The target is an ArsR-family DNA-binding transcriptional regulator from Clostridiaceae: MIEKGEIAIDKLANLFKIFCDVNRLKIFLSLKESPKSVSQIINDTGLSQPLVSFHIKVLRQANVIQSRREGTFVFNELTHPELVSYIESFSEFAEGKIITEDLFTGPNCKPLWLKKD

The starting antibody Fv, with heavy (HC) and light (LC) chains each numbered sequentially: VH: DVQLQESGPSLVKPSQTLSLTCSVTGDSVSRNWWSWIRKFPGNRLEYMGYVFSEGGAYYNPSLKSRISITRDTSKNQYYLDLNSVTTEDTATYYCANYKLSYWGQGTLVTVSA VL: DIVLTQSPATLSVTPGNSVSLSCRASQSVRRKLHWYQQKSHESPRLLIKFARIRESGIPSRFSGSGSGTDFTLSINSVETEDFGMYFCQQSLSNPKTFGGGTKLEIK

Folding the sequences together gives this model.
């Protein structure tokens, strides 16, 4: 029987790039318990409004969050809330087994040793 | 951790308003959305609705004109009001978080003359 | 409303044997299907979220499978503490709805 779970590696890598920015990951995870307005995300993350708005736009374009209207209120909600569980399952590796600090720069995840200059 | 506890009367007369309080500890009521669920005799569960702000809530259409869910962030509590109750509203009432991963202990409310 | 139909209504089992509980949705709920256990005089306890993910603290003998309209909760080697009611619940669409339950009882 042919396994239907084949995945394009480039698509998987692009998925990880969505979450490679610390601020964008904070914003994404702030939605794990319930939908939130931009103001609530600002309060929960401590990030500036322009920074939150920028990363929300990226997350929306990636279809990992979406707008949810409740009457006159507009909230952000996770499109695929199960992703939180999978992301959190990686935490044990990030907390001691894998060297994660200072290897990369910027949201494009370029390794520091590959920088020009 | 988050804990939820229901409080209110165990007996309500028909046509009166059923009013319940959920007290939340370990989280701020203002940070999340919060639910009410009830379980009828015979093990049928019904999702009643959720509150997300002052004046902002979702209500199951089956209860729409009778239900109000509100919150008080200063007391860290949220509330259920169900108007014009009948014996068919006899159930165990639960408060829970939006994801339904934390539940209160439940409180049996009997509607009887 | 999305209707969830659980079968069987009652399942009698000898401790140590394995069982499967079925939940069928009236339309696709994708993977937004969750399983709860409720023992007498207790509140519901989340077992499996998003069809397949075990909640923290839930024994590994519980597992979930399925997607779309057909879902299964499996209990390997049932223990005496597992007897009680089991409910599925969908979160794709408001109002959230529950199945009618399966009672797991000792044979």
């Amino acid at each position: 029987m042919i396994e239907k779970g084949e995945i394009a590696i480039d698509k998987l890598a692009n998925l990880f790039k969505i979450f490679c920015d610390v601020n964008r990951l904070k914003i994404f995870l702030s939605l794990k318990e319930s939908p939130k307005s931009v103001s609530q995300i600002i309060n929960d993350t401590g990030l500036s409004q322009p920074l939150v708005s920028f990363h929300i736009k990226v997350l929306r374009q990636a279809n990992v969050i979406q707008s949810r209207r409740e009457g006159t209120f507009v909230f952000n909600e996770l499109t695929h809330p199960e992703l939180v569980s999978y992301i959190e399952s990686f935490s044990e590796f990030a907390e001691g087994k894998i060297i994660t600090e200072d290897l990369f720069t910027g949201p494009n995840c370029k390794p520091l040793w590959l920088k020009k200059d | 951790d988050v804990q939820l506890q229901e409080s209110g009367p165990s007996l309500v007369k028909p046509s009166q308003t059923l009013s319940l309080t959920c007290s939340v500890t370990g989280d701020s009521v203002s940070r999340n959305w919060w639910s009410w669920i009830r379980k009828f005799p015979g093990n049928r569960l019904e999702y009643m609705g959720y509150v997300f702000s002052e004046g902002g809530a979702y209500y199951n259409p089956s209860l729409k004109s009778r239900i109000s869910i509100t919150r008080d962030t200063s007391k860290n509590q949220y509330y259920l009001d169900l108007n014009s109750v009948t014996t068919e509203d006899t159930a165990t009432y639960y408060c829970a978080n939006y994801k339904l991963s934390y539940w209160g202990q439940g409180t049996l409310v009997t509607v009887s003359a | 409303d999305i209707v969830l139909t659980q079968s069987p209504a009652t399942l009698s089992v000898t401790p140590g044997n394995s069982v499967s509980l079925s939940c069928r949705a009236s339309q696709s709920v994708r993977r937004k299907l969750h399983w709860y256990q409720q023992k007498s005089h207790e509140s519901p306890r989340l077992l499996i979220k998003f069809a397949r993910i075990r909640e923290s603290g839930i024994p590994s003998r519980f597992s979930g499978s399925g997607s779309g309209t057909d879902f299964t909760l499996s209990i390997n080697s049932v223990e005496t503490e597992d007897f009680g009611m089991y409910f599925c619940q969908q979160s794709l669409s408001n109002p959230k709805t529950f199945g009618g339950g399966t009672k797991l009882e000792i044979k």

All structures and binding effects described here are computed predictions rather than measurements.

## Design 1

What happens when the starting design receives HC N32M, Y50L and F52L, with LC F50L?

Prediction: The effect is strongly negative, and no reliable complex emerges. In the original, HC N32 hydrogen-bonds to target S34, HC Y50 bonds to target R68 and E70, and HC F52 rests against target E70, F73 and F75. LC F50 covers target P81 and E82. Leucine offers neither a broad ring nor a hydroxyl, which may explain the loss.

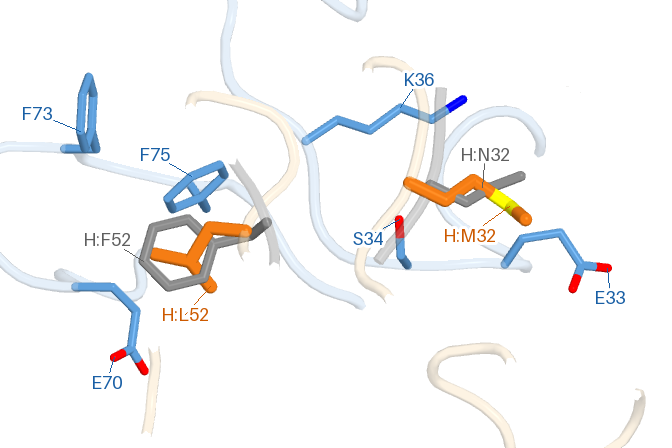
HC F52L and N32M near target S34, E70, F73 and F75, with old side chains gray, new ones orange and target residues blue. Each close-up shows one of several predicted models, with close polar atoms joined by dashes; the text follows the consensus of the predictions, so the two can differ.

## Design 2

How do HC N32R and W33V fare alongside LC K32Y and I53W?

Prediction: They are strongly deleterious, leaving the pose uncertain. HC W33, in CDR-H1, spans target S34, P35, R68, E70 and F75, an area valine probably cannot cover. The edits also replace LC K32, against target P81, and LC I53, against target S85 and Y86, so the cause is not isolated.

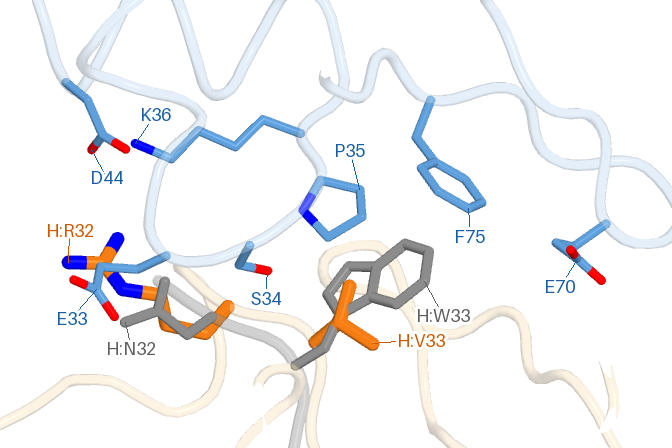
HC W33V and N32R near target S34, P35, E70 and F75.

## Design 3

What follows from HC Y50W, F52G and Y58N in CDR-H2, plus HC Y98M in CDR-H3?

Prediction: A large negative effect follows, with no dependable pose. HC Y58 only grazes target E70, but the other edits remove both hydroxyls that bond to target R68 and the ring beside target F73 and F75. Those losses seem likelier to matter.

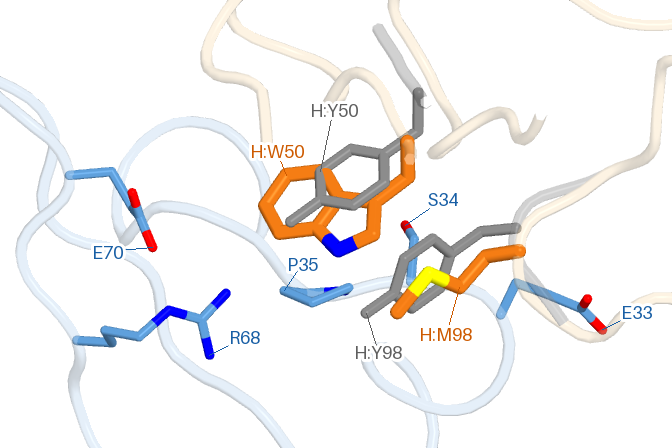
HC Y98M and Y50W near target P35, R68 and E70.

## Design 4

What do HC F52H and Y98F do together?

Prediction: The pair is beneficial and gives the new incumbent. HC H52 still lies against target E70, F73 and F75, and its polar ring may suit the acidic neighbor. HC F98 keeps its packing on target S34 and P35 but gives up the bond to target R68. Nearby, HC S53 gains a hydrogen bond to target Q40, and HC E54 meets target F73 and F75.

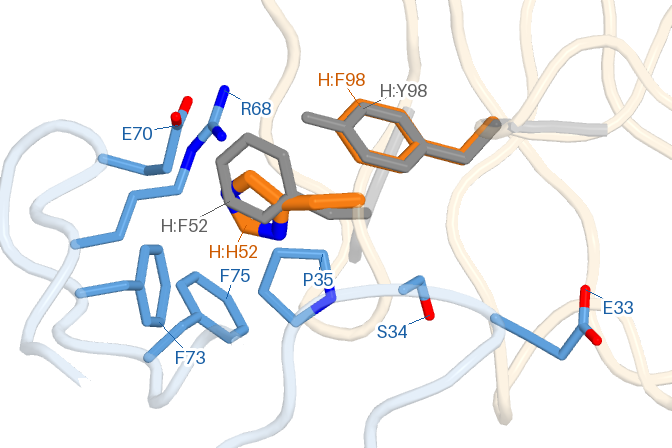
HC Y98F and F52H near target P35, R68, E70 and F73.

## Design 5

How does the incumbent respond to HC S53G, F98L and K99S, with LC F50Y?

Prediction: The effect is sharply negative, and the complex cannot be placed reliably. The HC edits remove the hydroxyl bonded to target Q40, the ring on target P35, and a lysine that pairs with target E33 and bonds to the target K32 backbone. Their combined loss may be too much.

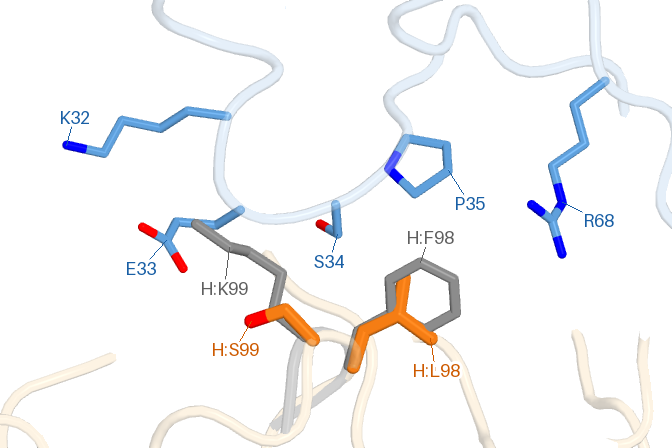
HC F98L and K99S, overlaid on the earlier design's pose, near target K32, E33 and P35.

## Design 6

What is the effect of HC F98Y with LC F50W?

Prediction: It is about neutral, so the incumbent stays. HC Y98 regains the bond to target R68, while LC W50, in CDR-L2, packs on target P81 and E82 as phenylalanine does. Both sites appear to accept more than one kind of ring.

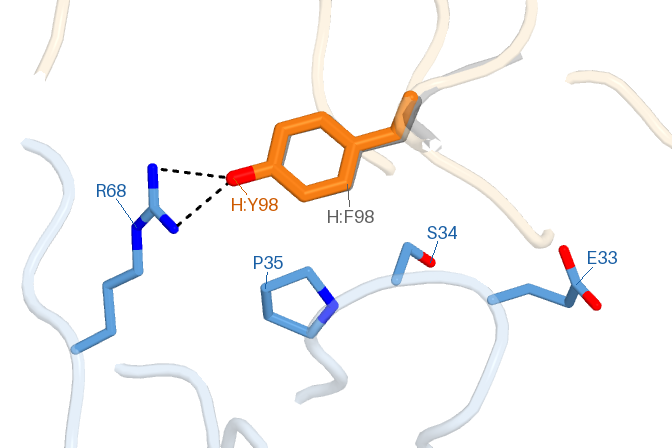
HC F98Y near target S34, P35 and R68.

## Design 7

What comes of HC F98P and the framework edit LC K49R?

Prediction: The combination is strongly deleterious and yields no trustworthy pose. LC K49 only brushes target S85, whereas HC F98 packs on target S34 and P35. Proline removes that ring and constrains CDR-H3, making it the likelier cause.

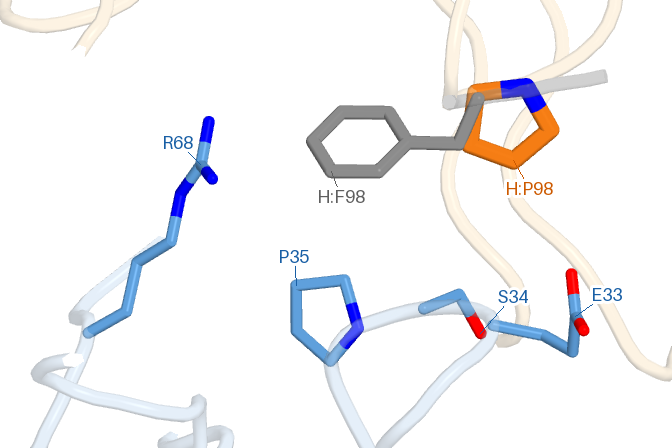
HC F98P near target S34 and P35.

## Design 8

How do HC H52D and LC R52G affect the interface?

Prediction: Their effect is strongly negative. HC D52 keeps only target F75 of histidine's three packing partners and brings negative charge close to target E70, where repulsion is likely. LC G52 loses arginine's hydrogen bond to target Y86, and HC K99 no longer bonds to the target K32 backbone.

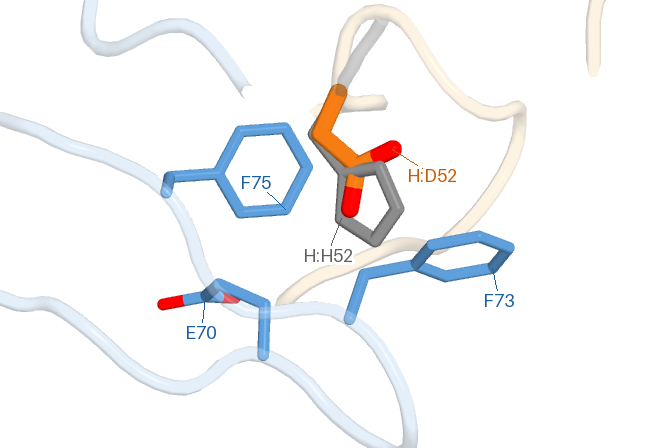
HC H52D near target E70, F73 and F75.

## Design 9

What results from HC N32I and K99R, with LC K32R and F50Y?

Prediction: The effect is positive, and all four edits enter the incumbent. HC I32 trades a hydrogen bond for packing on target S34. HC R99 keeps the target K32 backbone bond but loses the salt bridge to target E33, which now pairs with HC R31. LC Y50 stays on target P81 and E82, and LC R32, in CDR-L1, adds a bond to the target T79 backbone.

These gains may outweigh two new like-charge approaches, HC D27 to target E33 and HC R31 to target K36, though no single edit can be credited.

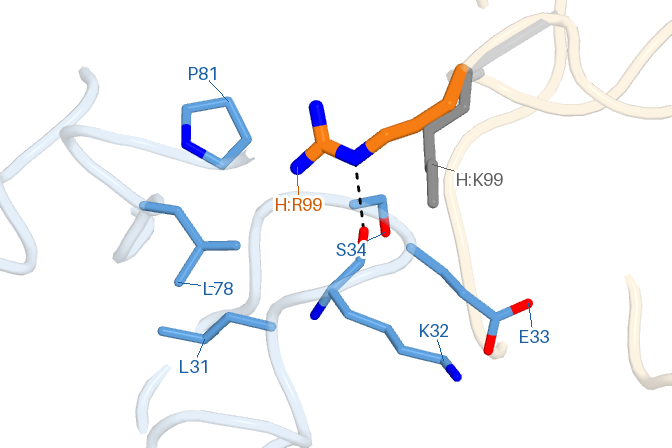
HC K99R near target K32 and E33.

## Design 10

How does the incumbent fare with HC E54K and LC Y50R?

Prediction: The edits are strongly deleterious. Both residues keep their packing partners, while HC K54 adds a hydrogen bond to target S39 and LC R50 adds one to target S85. The contacts do not explain the decline.

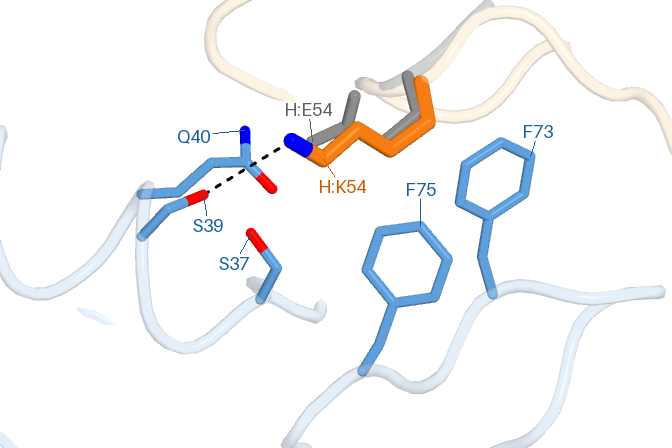
HC E54K near target S39, F73 and F75.

## Design 11

What happens with HC S53D and F98P?

Prediction: A large negative effect results. HC D53 exchanges serine's bond to target Q40 for bonds to target S37, and HC P98 contacts target E33 and S34 but leaves P35. The backbones of HC S30 and R31 also release target Q40, and HC H52 loses target E70, suggesting a disturbed fit across the heavy-chain loops.

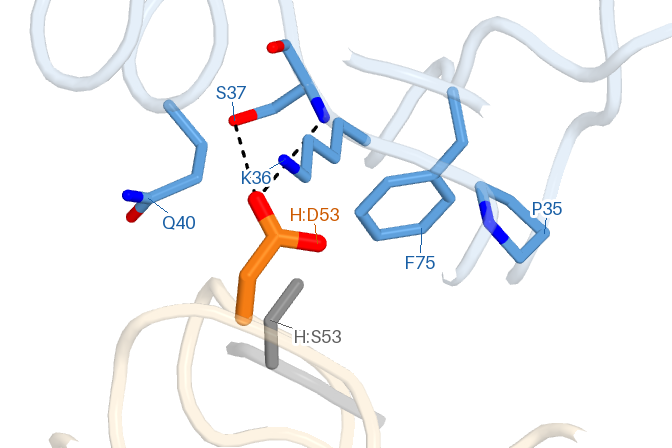
HC S53D near target S37, Q40 and F75.

## Design 12

What do HC F98I and R99K bring, together with LC R31I and K49R?

Prediction: The net effect is negative. HC I98 no longer reaches target P35, HC K99 lacks arginine's bond to the target K32 backbone, and HC W33 loses its backbone bond to target S34. Closer contacts from LC I31 to target E82 and LC R49 to target S85 apparently fail to compensate.

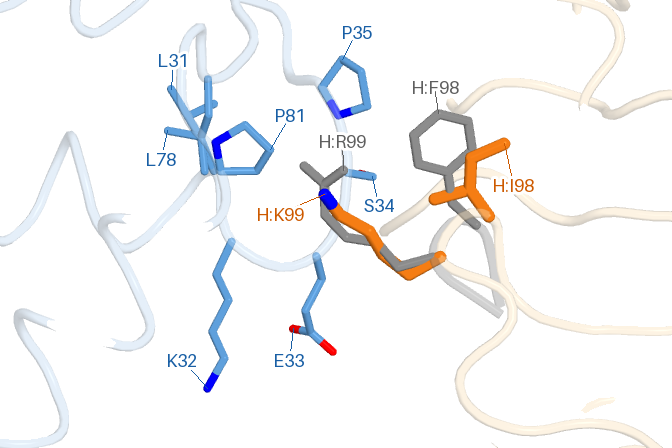
HC R99K and F98I near target K32, E33, S34 and P35.

## Design 13

How do HC I32H, F98R and R99K combine with LC R32K?

Prediction: Together they are strongly deleterious. HC R98 forms a salt bridge with target E77 but sits near the like charge of target R68 and leaves target S34. HC H32 adds packing on target E33, and HC K99 pairs with that glutamate. However, the bonds to the target K32 and T79 backbones disappear, which may contribute alongside repulsion.

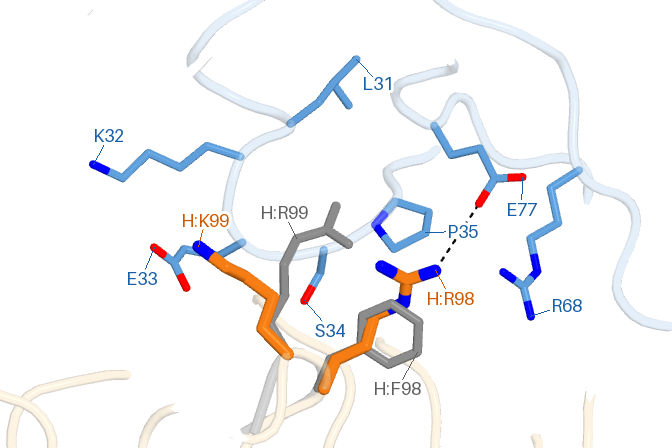
HC F98R and R99K near target E33, R68 and E77.

## Design 14

What is the outcome of HC Y50D with LC Y50Q?

Prediction: It is strongly negative. LC Q50 still packs on target P81 and E82, but HC D50 makes no stable contact, abandoning tyrosine's bonds to target R68 and E70. HC W33 also loses target E70, and HC H52 loses target F73, suggesting that the tyrosine supports the neighboring rings.

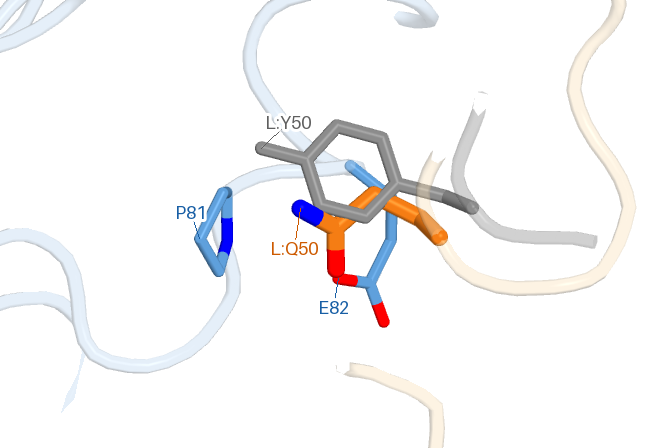
LC Y50Q near target P81 and E82.

## Design 15

What follows from HC I32H and R99S, with LC R31K and Y50F?

Prediction: The set is roughly neutral, and the incumbent remains. HC H32 hydrogen-bonds to target S34, while the LC contacts change little. HC S99 gives up the target K32 backbone bond, but it and HC N97 bond to target E33, possibly compensating.

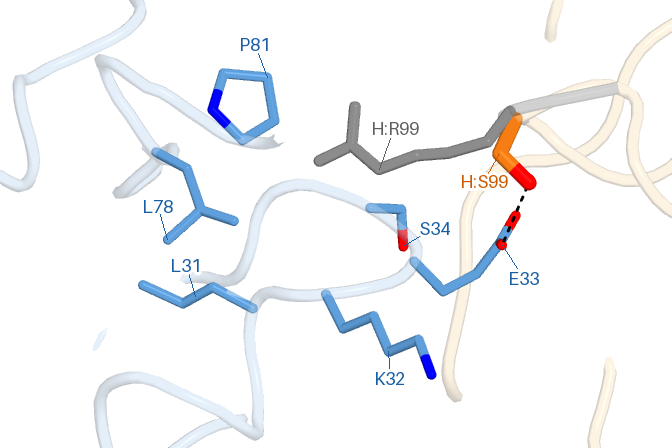
HC R99S near target K32 and E33.

## What the target wants

The best design overall is Design 9, carrying HC N32I, F52H, Y98F and K99R with LC K32R and F50Y: VH: DVQLQESGPSLVKPSQTLSLTCSVTGDSVSRIWWSWIRKFPGNRLEYMGYVHSEGGAYYNPSLKSRISITRDTSKNQYYLDLNSVTTEDTATYYCANFRLSYWGQGTLVTVSA VL: DIVLTQSPATLSVTPGNSVSLSCRASQSVRRRLHWYQQKSHESPRLLIKYARIRESGIPSRFSGSGSGTDFTLSINSVETEDFGMYFCQQSLSNPKTFGGGTKLEIK

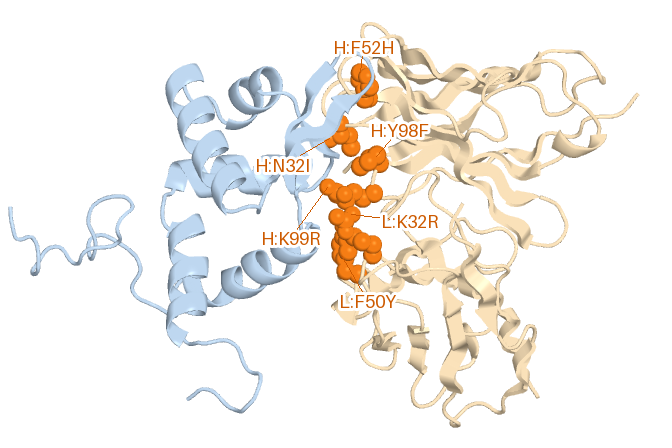
The final complex, with the target pale blue, the binder pale orange and side chains that differ from the start as orange spheres.

The predictions favor a cluster of rings against the target's strands: tryptophan at HC 33, tyrosine at HC 50 to bond with target R68 and E70, histidine or phenylalanine at HC 52, and phenylalanine or tyrosine at HC 98 over target S34 and P35. They also favor a ring at LC 50 against the target's helical P81 and E82.

Around this core, the preferred model uses HC S53 to bond with target Q40, and arginines at HC 99 and LC 32 to reach the target backbone. HC 32 and 99 appear to allow alternatives.

Because edits always come in groups, these preferences are inferences. The predictions argue against replacing the core rings with aliphatic or charged side chains, particularly an acid beside target E70 or a base beside target R68, even when new hydrogen bonds or salt bridges appear.